# Antibody substitutions against the ben and cat operon regulator

The target is the ben and cat operon transcriptional regulator from Gammaproteobacteria.

Target sequence: MDIRTLRYFVEVVRQQSFTRAAEKLFVTQPTISKMLKNLEDELNCTLLIRDGRRLLLTDTGRVVFRARAGDFGRIPPAGIRA

Starting antibody, numbered sequentially along each chain: VH: QVQLQESGPGLVKPSETLSLTCTVSGFSVSSYDYSWIRQPPGKGLEWIGYISQDGTTEFHSPLKSRVTISVDTSKNQFSLKLSSVTAADTAVYYCAKDRLQLPPGVYGPGEYDYWGQGTLVTVSS VL: DIQMTQSPSSLSASVGDRVTITCRASENVGDNVAWYQQKQGKAPKLLLYAADDLEDGVPSRFSGSGSGTDYTLTISSLQPEDFATYFCQHSDFFTSTFGQGTKLEIK

Backbone model:
Amino acid sequence: MDIRTLRYFVEVVRQQSFTRAAEKLFVTQPTISKMLKNLEDELNCTLLIRDGRRLLLTDTGRVVFRARAGDFGRIPPAGIRA
Amino acid sequence: QVQLQESGPGLVKPSETLSLTCTVSGFSVSSYDYSWIRQPPGKGLEWIGYISQDGTTEFHSPLKSRVTISVDTSKNQFSLKLSSVTAADTAVYYCAKDRLQLPPGVYGPGEYDYWGQGTLVTVSS
Amino acid sequence: DIQMTQSPSSLSASVGDRVTITCRASENVGDNVAWYQQKQGKAPKLLLYAADDLEDGVPSRFSGSGSGTDYTLTISSLQPEDFATYFCQHSDFFTSTFGQGTKLEIK
């Protein structure tokens, strides 16, 4: 399991947005989407569901987030980090 | 036709447990997620907690140690218990339905399209 | 927890006025912002969700906008039935928070 895929997932949950998480992590939105899909494929489960504009977190997604979120610090707003 | 209706005692003594029931009409209580939301007189709305279709709950952190939310599918109802009440718990209590019908295994509070009329609960000796 | 701060806390306006109510979040909340109208003695009524999506049956004079931490509700031409208290709401995956409300009164 790639630690970057976990970091990306944690940030998507914190931002509630693929686009905003991508901005915070200085990657493209397609990159973060692909990494999340790879994580879900590796775990053989669904962590997030997109329902129109509402992003939803599955019960497995909650377990993963609660277990791993402490491994990654919060990222300041985009454009502030040097 | 979708309807939610709160019921329970309007007066509760300090240190006792506030207990309310929301009766759901027009659909199965198992079809949606719900929240309890309260409003102290003359003040704003405070989210208390939610219950999902499978019984998963989350609560407003300051209330978490005193709150229980449960569902009774046989009566098409869900309920709120708030223990150790004080005058600060005096409020109109609302039950409310999430606007989305979420798939199994998905949780979280959302937006509420149907609300009960509300019931005033006064905490007084 | 995220805090939602509305401004103004109250406002007086005349029928036909354009009214704007602001909701500021303590953190970036995405588009997960809803707006409710509450008439005295009644339950809240959902107006908008996802920052700018209009709930079915809500008049088109209501609109929403904003991003990041700043969100607005606009009433383009105020009607007599629009005098009420308005609340913004944010929900994350775990909890929900309402703004403190904005009371809209007749001038």

All structures and outcomes here are computed, and none has been tested by experiment.

1. We begin with serine in place of heavy Asp54, phenylalanine in place of heavy Leu100 and threonine in place of heavy Leu102. The aspartate has no lasting contact, while the leucines rest on the target's Arg54 and Leu56, respectively. The mutant outperforms the start in silico and becomes the incumbent. In a shifted pose, the serine hydrogen-bonds to target Asp59, the phenylalanine covers both Arg54 and Leu56, and the threonine lets go. Heavy Glu58 also pairs with target Arg62. Removing an acid near Asp59 plausibly helps.

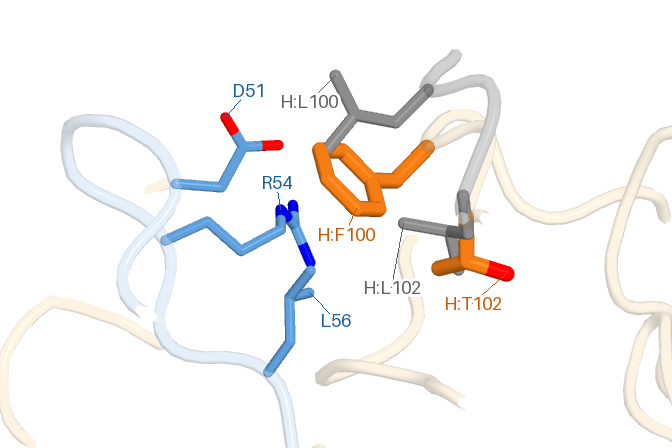
Phenylalanine at heavy 100 and threonine at heavy 102 near target Arg54 and Leu56, with old side chains gray, new ones orange and target residues blue. Throughout, dashed lines are the polar contacts of just the one model drawn; the description keeps to bonds found in a majority of the models.

2. Now take glutamate in place of heavy Ser54, aspartate in place of heavy Phe100 and methionine in place of light Asn28, which touch the target's Asp59, Arg54 with Leu56, and Arg20, respectively. By the model, binding is less likely. The aspartate makes a salt bridge to Arg54 but leaves Leu56, and the methionine only grazes Arg20. The glutamate sits beside Asp59, suggesting charge repulsion.

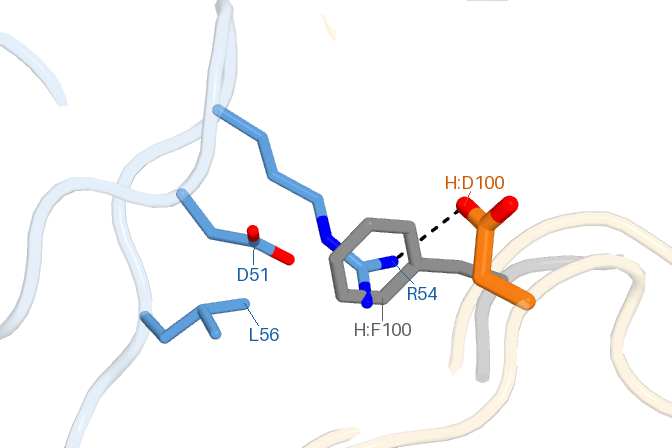
Aspartate at heavy 100, with target Asp51, Arg54 and Leu56.

3. This mutant has aspartate in place of heavy Phe100, leucine in place of light Gly30 and tyrosine in place of light Asp53. The phenylalanine covers target Arg54 and Leu56, the glycine skims Arg20, and light Asp53 pairs with target Arg53. It underperforms badly in silico. No reliable pose emerges, so blaming the lost charge pair is conjecture.

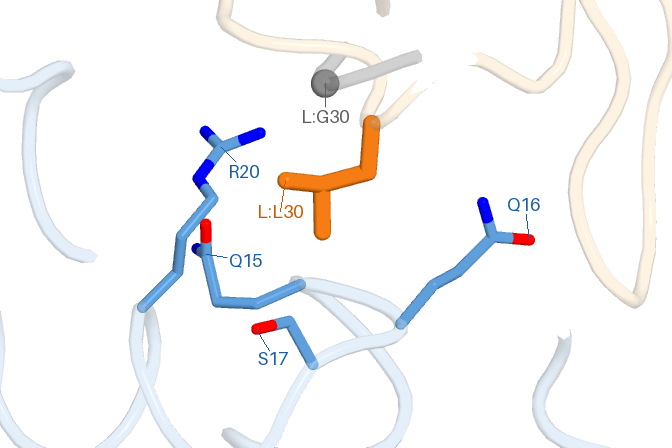
Leucine at light 30, with target Gln16, Ser17 and Arg20.

4. Next comes isoleucine in place of both heavy Thr56 and heavy Tyr107. Each touches target Arg62, and the tyrosine's backbone hydrogen-bonds to that of target Leu57. The mutant is more likely to bind, by the model, and we keep both substitutions. Heavy Ile56 lies against target Asp59 and Arg62, while heavy Ile107 retains the backbone bond. The ring seems dispensable, and extra nonpolar surface at heavy 56 may help.

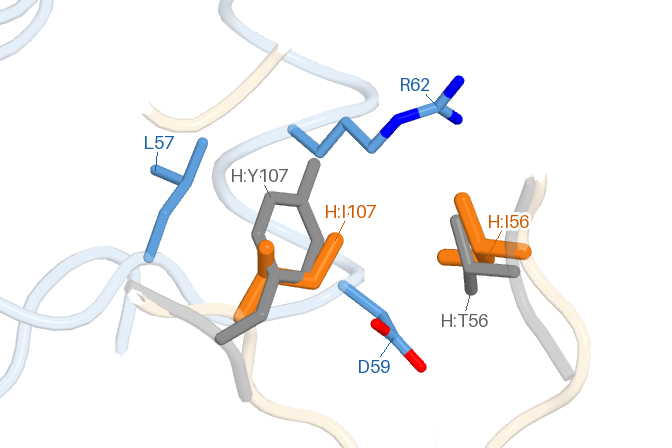
Isoleucines at heavy 56 and 107, with target Leu57, Asp59 and Arg62.

5. Consider glutamate in place of heavy Ser54, the partner of target Asp59, and alanine in place of heavy Arg99, which has no regular contact. In silico, this falls far below the incumbent and cannot be placed with confidence. Repulsion from Asp59 is again a suspect, though the arginine might support its own loop.

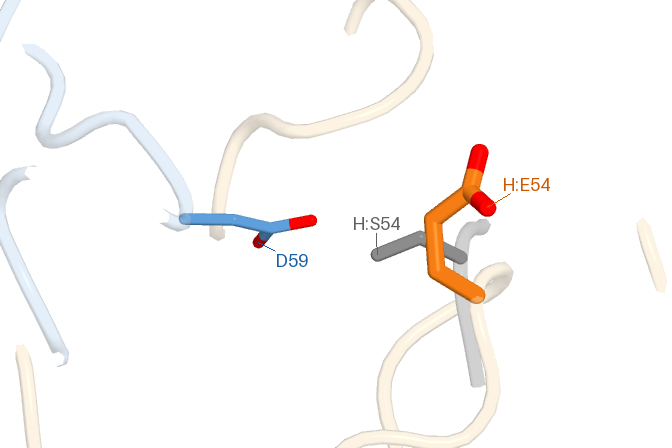
Glutamate at heavy 54, with target Asp59.

6. We try serine in place of heavy Phe100, leucine in place of heavy Thr102 and phenylalanine in place of light Asp31. The old ring touches target Asp51, Arg54 and Leu56; the threonine just reaches Leu56, and the aspartate brushes Arg20. This set outperforms the incumbent in silico and replaces it. The serine hydrogen-bonds to Arg54, the restored leucine settles on Leu56, and the new ring lies against target Arg53 and Arg54. Aromatic faces suit arginines, but the credit cannot be divided.

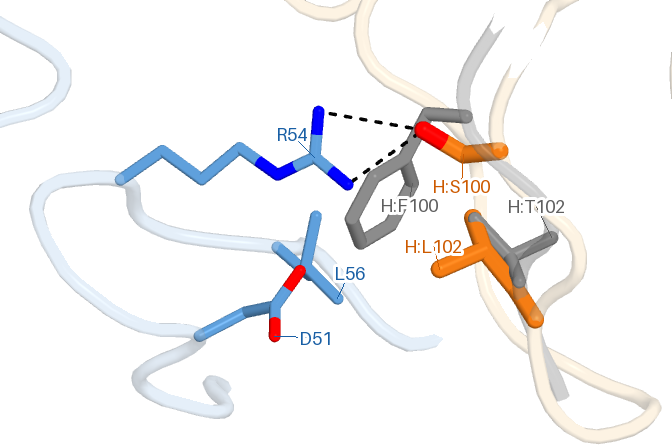
Serine at heavy 100 and leucine at heavy 102, with target Arg54 and Leu56.

7. Here we have threonine in place of heavy Val106, which rests on target Leu56, and methionine in place of light Gly30, at the edge of target Arg20. The model rates binding less likely. The threonine keeps Leu56 and the methionine reaches target Ser17 and Arg20, but light Phe31 loses target Arg54. Added bulk may disturb that light-chain loop.

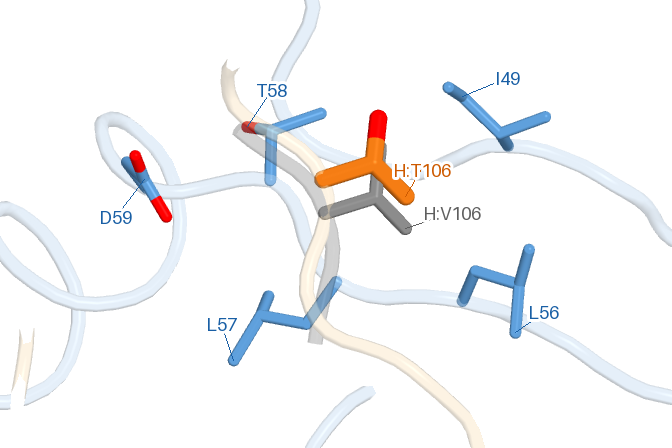
Threonine at heavy 106, with target Ile49, Leu56 and Thr58.

8. Take aspartate in place of light Phe31 and serine in place of light Asp92. The former lies against target Arg53 and Arg54, the latter against target Gln16. The mutant underperforms by a wide margin in silico, and its pose is uncertain. Earlier incumbents tolerated aspartate at light 31, so the serine or the changed surroundings may matter.

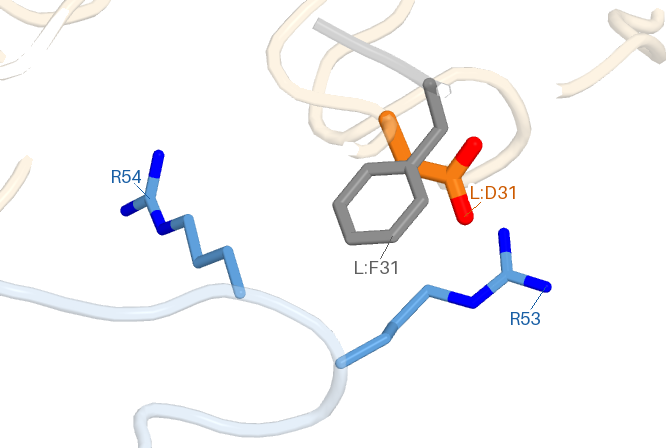
Aspartate at light 31, with target Arg53 and Arg54.

9. This mutant carries histidine in place of heavy Gly105, serine in place of light Gly30 and histidine in place of light Phe94. Heavy Gly105 bonds backbone to backbone with target Asp59, light Gly30 skims Arg20, and the phenylalanine nestles among target Val13, Leu57, Phe65 and Arg66. Binding becomes far less likely, by the model, which finds no convincing placement. Crowding at heavy 105 or polarity in that greasy patch could be responsible.

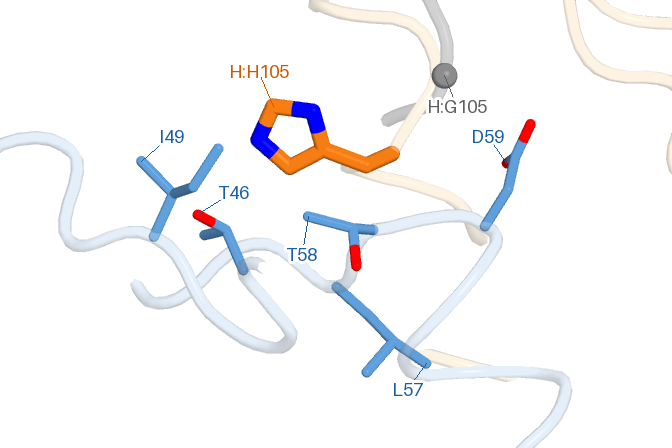
Histidine at heavy 105, laid onto the earlier design's pose, with target Leu57, Thr58 and Asp59.

10. Now we put threonine in place of heavy Glu58, which bridges target Arg62 and Arg66, and tryptophan in place of light Phe94, in the patch around target Val13. The result is a steep drop in silico, without a trustworthy pose. Threonine cannot supply the charge, and tryptophan may be too large.

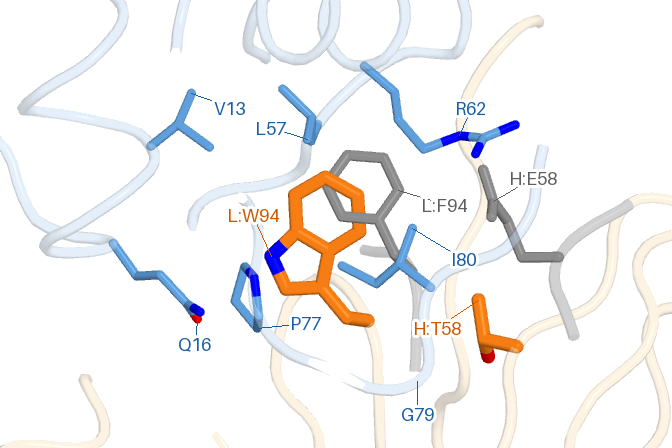
Tryptophan at light 94 and threonine at heavy 58, with target Val13, Leu57 and Arg62.

11. Next is arginine in place of light Gly30, beside target Arg20, with proline in place of light Ser91, whose backbone hydrogen-bonds to target Gln16. The pair underperforms in silico. The arginine bonds to target Ser17, but the proline hardly meets Gln16, light Phe31 leaves target Arg54, and light Asp53 loses its salt bridge. The new bond apparently cannot repay those losses.

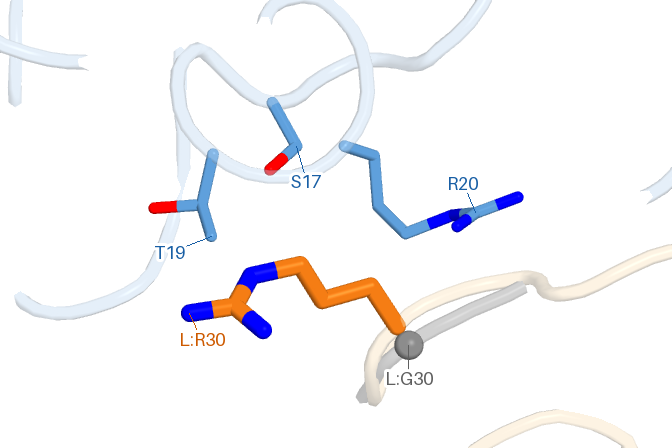
Arginine at light 30, with target Ser17, Thr19 and Arg20.

12. We turn to aspartate in place of heavy Ser54, proline in place of heavy Leu102 and leucine in place of light Asp53. Their respective target partners are Asp59, Leu56 and Arg53. This mutant is much less likely to bind, by the model. The aspartate faces Asp59's like charge, the proline disengages, and the leucine only brushes Arg53. Light Phe31 also loses target Arg54. These costs probably add up.

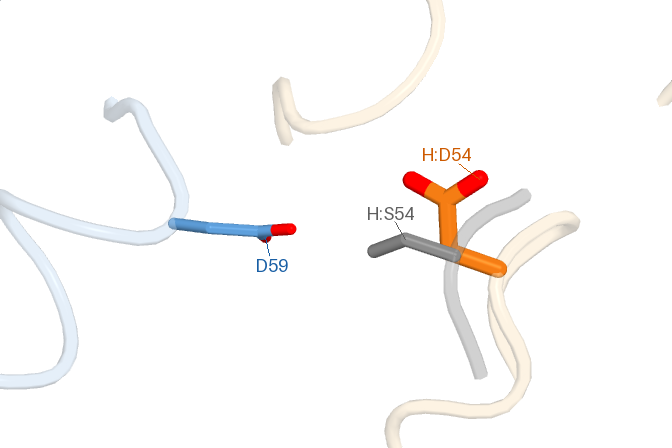
Aspartate at heavy 54, with target Asp59.

13. Consider tyrosine in place of heavy Ile56, against target Arg62, and serine in place of light Asn32, in faint contact with target Gln16 and Arg20. In silico, the mutant underperforms. The tyrosine keeps Arg62, the serine grazes only Gln16, and light Phe31 again slips off target Arg54. The smaller residue may leave its neighboring ring less supported.

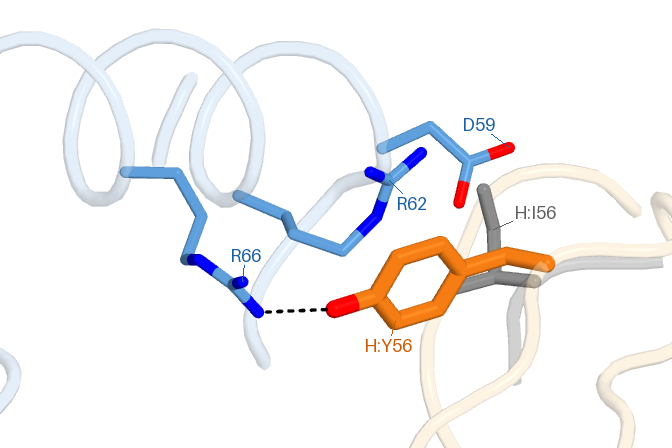
Tyrosine at heavy 56, with target Asp59, Arg62 and Arg66.

14. Here are isoleucine in place of heavy Leu102, histidine in place of heavy Glu111 and glutamate in place of light Asp53. The leucine touches target Leu56, and the acids pair with target Arg54 and Arg53, respectively. The model finds binding far less likely. The new glutamate keeps its bridge and light His90 bonds to target Gln16, but both heavy positions lose contact, and light Phe31 leaves Arg54. Weakened coverage of Arg54 and Leu56 is a plausible cause.

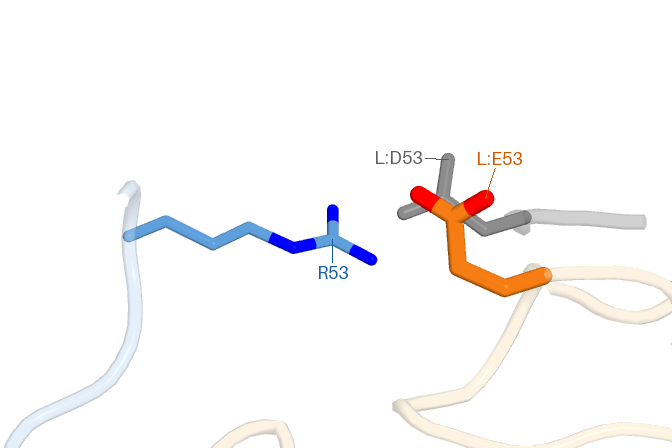
Glutamate at light 53, with target Arg53.

15. We try methionine in place of heavy Gly110, which has no persistent contact, and histidine in place of light Asn32, which skims target Gln16 and Arg20. The mutant outperforms by a large margin in silico and becomes the incumbent. The histidine presses against Gln16, while the methionine makes no steady contact. Heavy Val106 gains target Thr58, though heavy Ile107 leaves target Arg62 and heavy Glu111 loses its bridge. A snugger fit at Gln16 may help, but the contacts hardly explain so large a gain.

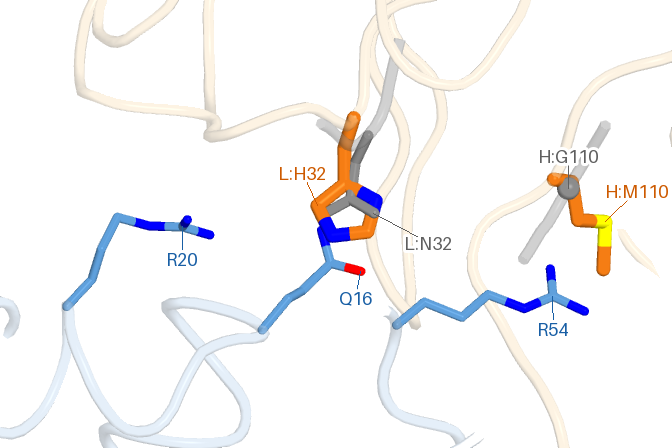
Histidine at light 32 and methionine at heavy 110, with target Gln16, Arg20 and Arg54.

16. Now take alanine in place of light Asp92, leucine in place of light Phe93 and glutamine in place of light Phe94. The aspartate touches target Gln16, and the rings together span target Val13, Gln16, Leu55 through Leu57, Phe65 and Arg66. This underperforms severely in silico. The pose shifts: the alanine keeps Gln16, the leucine holds only Val13, and the glutamine meets Leu57 and target Arg62. Heavy Ser100 and Leu102 lose their partners, despite gains elsewhere in their loop. The rings probably anchor the interface.

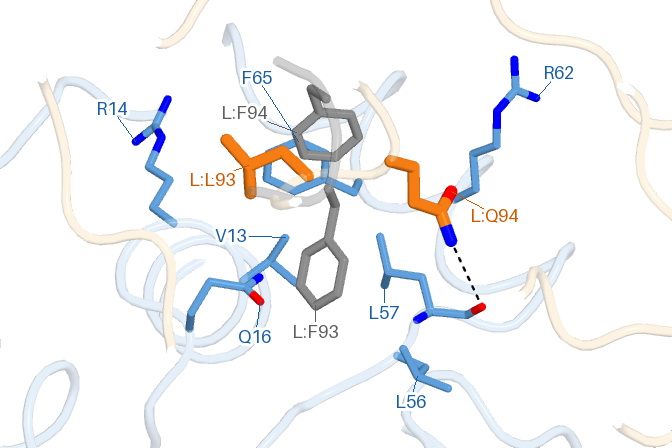
Leucine at light 93 and glutamine at light 94, with target Val13, Leu57 and Phe65.

The best design is mutant 15, predicted to be far more likely to bind than the start. It carries new heavy Ser54, Ile56, Ser100, Ile107 and Met110, and light Phe31 and His32.

Final antibody: VH: QVQLQESGPGLVKPSETLSLTCTVSGFSVSSYDYSWIRQPPGKGLEWIGYISQSGITEFHSPLKSRVTISVDTSKNQFSLKLSSVTAADTAVYYCAKDRSQLPPGVIGPMEYDYWGQGTLVTVSS VL: DIQMTQSPSSLSASVGDRVTITCRASENVGFHVAWYQQKQGKAPKLLLYAADDLEDGVPSRFSGSGSGTDYTLTISSLQPEDFATYFCQHSDFFTSTFGQGTKLEIK

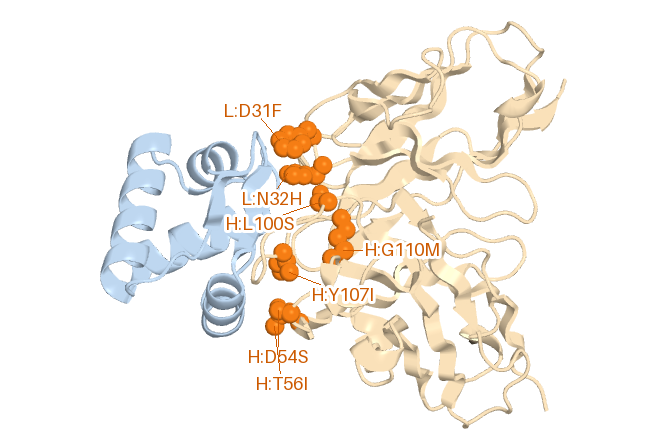
The whole final complex, target pale blue and antibody pale orange, with side chains that differ from the start as orange spheres.

So what does this target want? The predictions favor phenylalanines at light 93 and 94 on its nonpolar patch around Val13 and Leu57, and aliphatic residues at heavy 102 and 106 on its Leu56. Heavy Gly105 and Ile107 supply backbone bonds to target Asp59 and Leu57.

Around that core, they favor acids at light 52 and 53 for target Arg53, and at heavy 58 for target Arg62 and Arg66. Light Phe31 covers target Arg53 and Arg54, heavy Ser100 bonds to the latter, and light His32 meets target Gln16. Heavy 54 does best small, neutral and polar.

They argue against an acid beside target Asp59, a side chain at light 30, and replacing the paired phenylalanines. Since every mutant combines substitutions, each of these preferences remains an inference.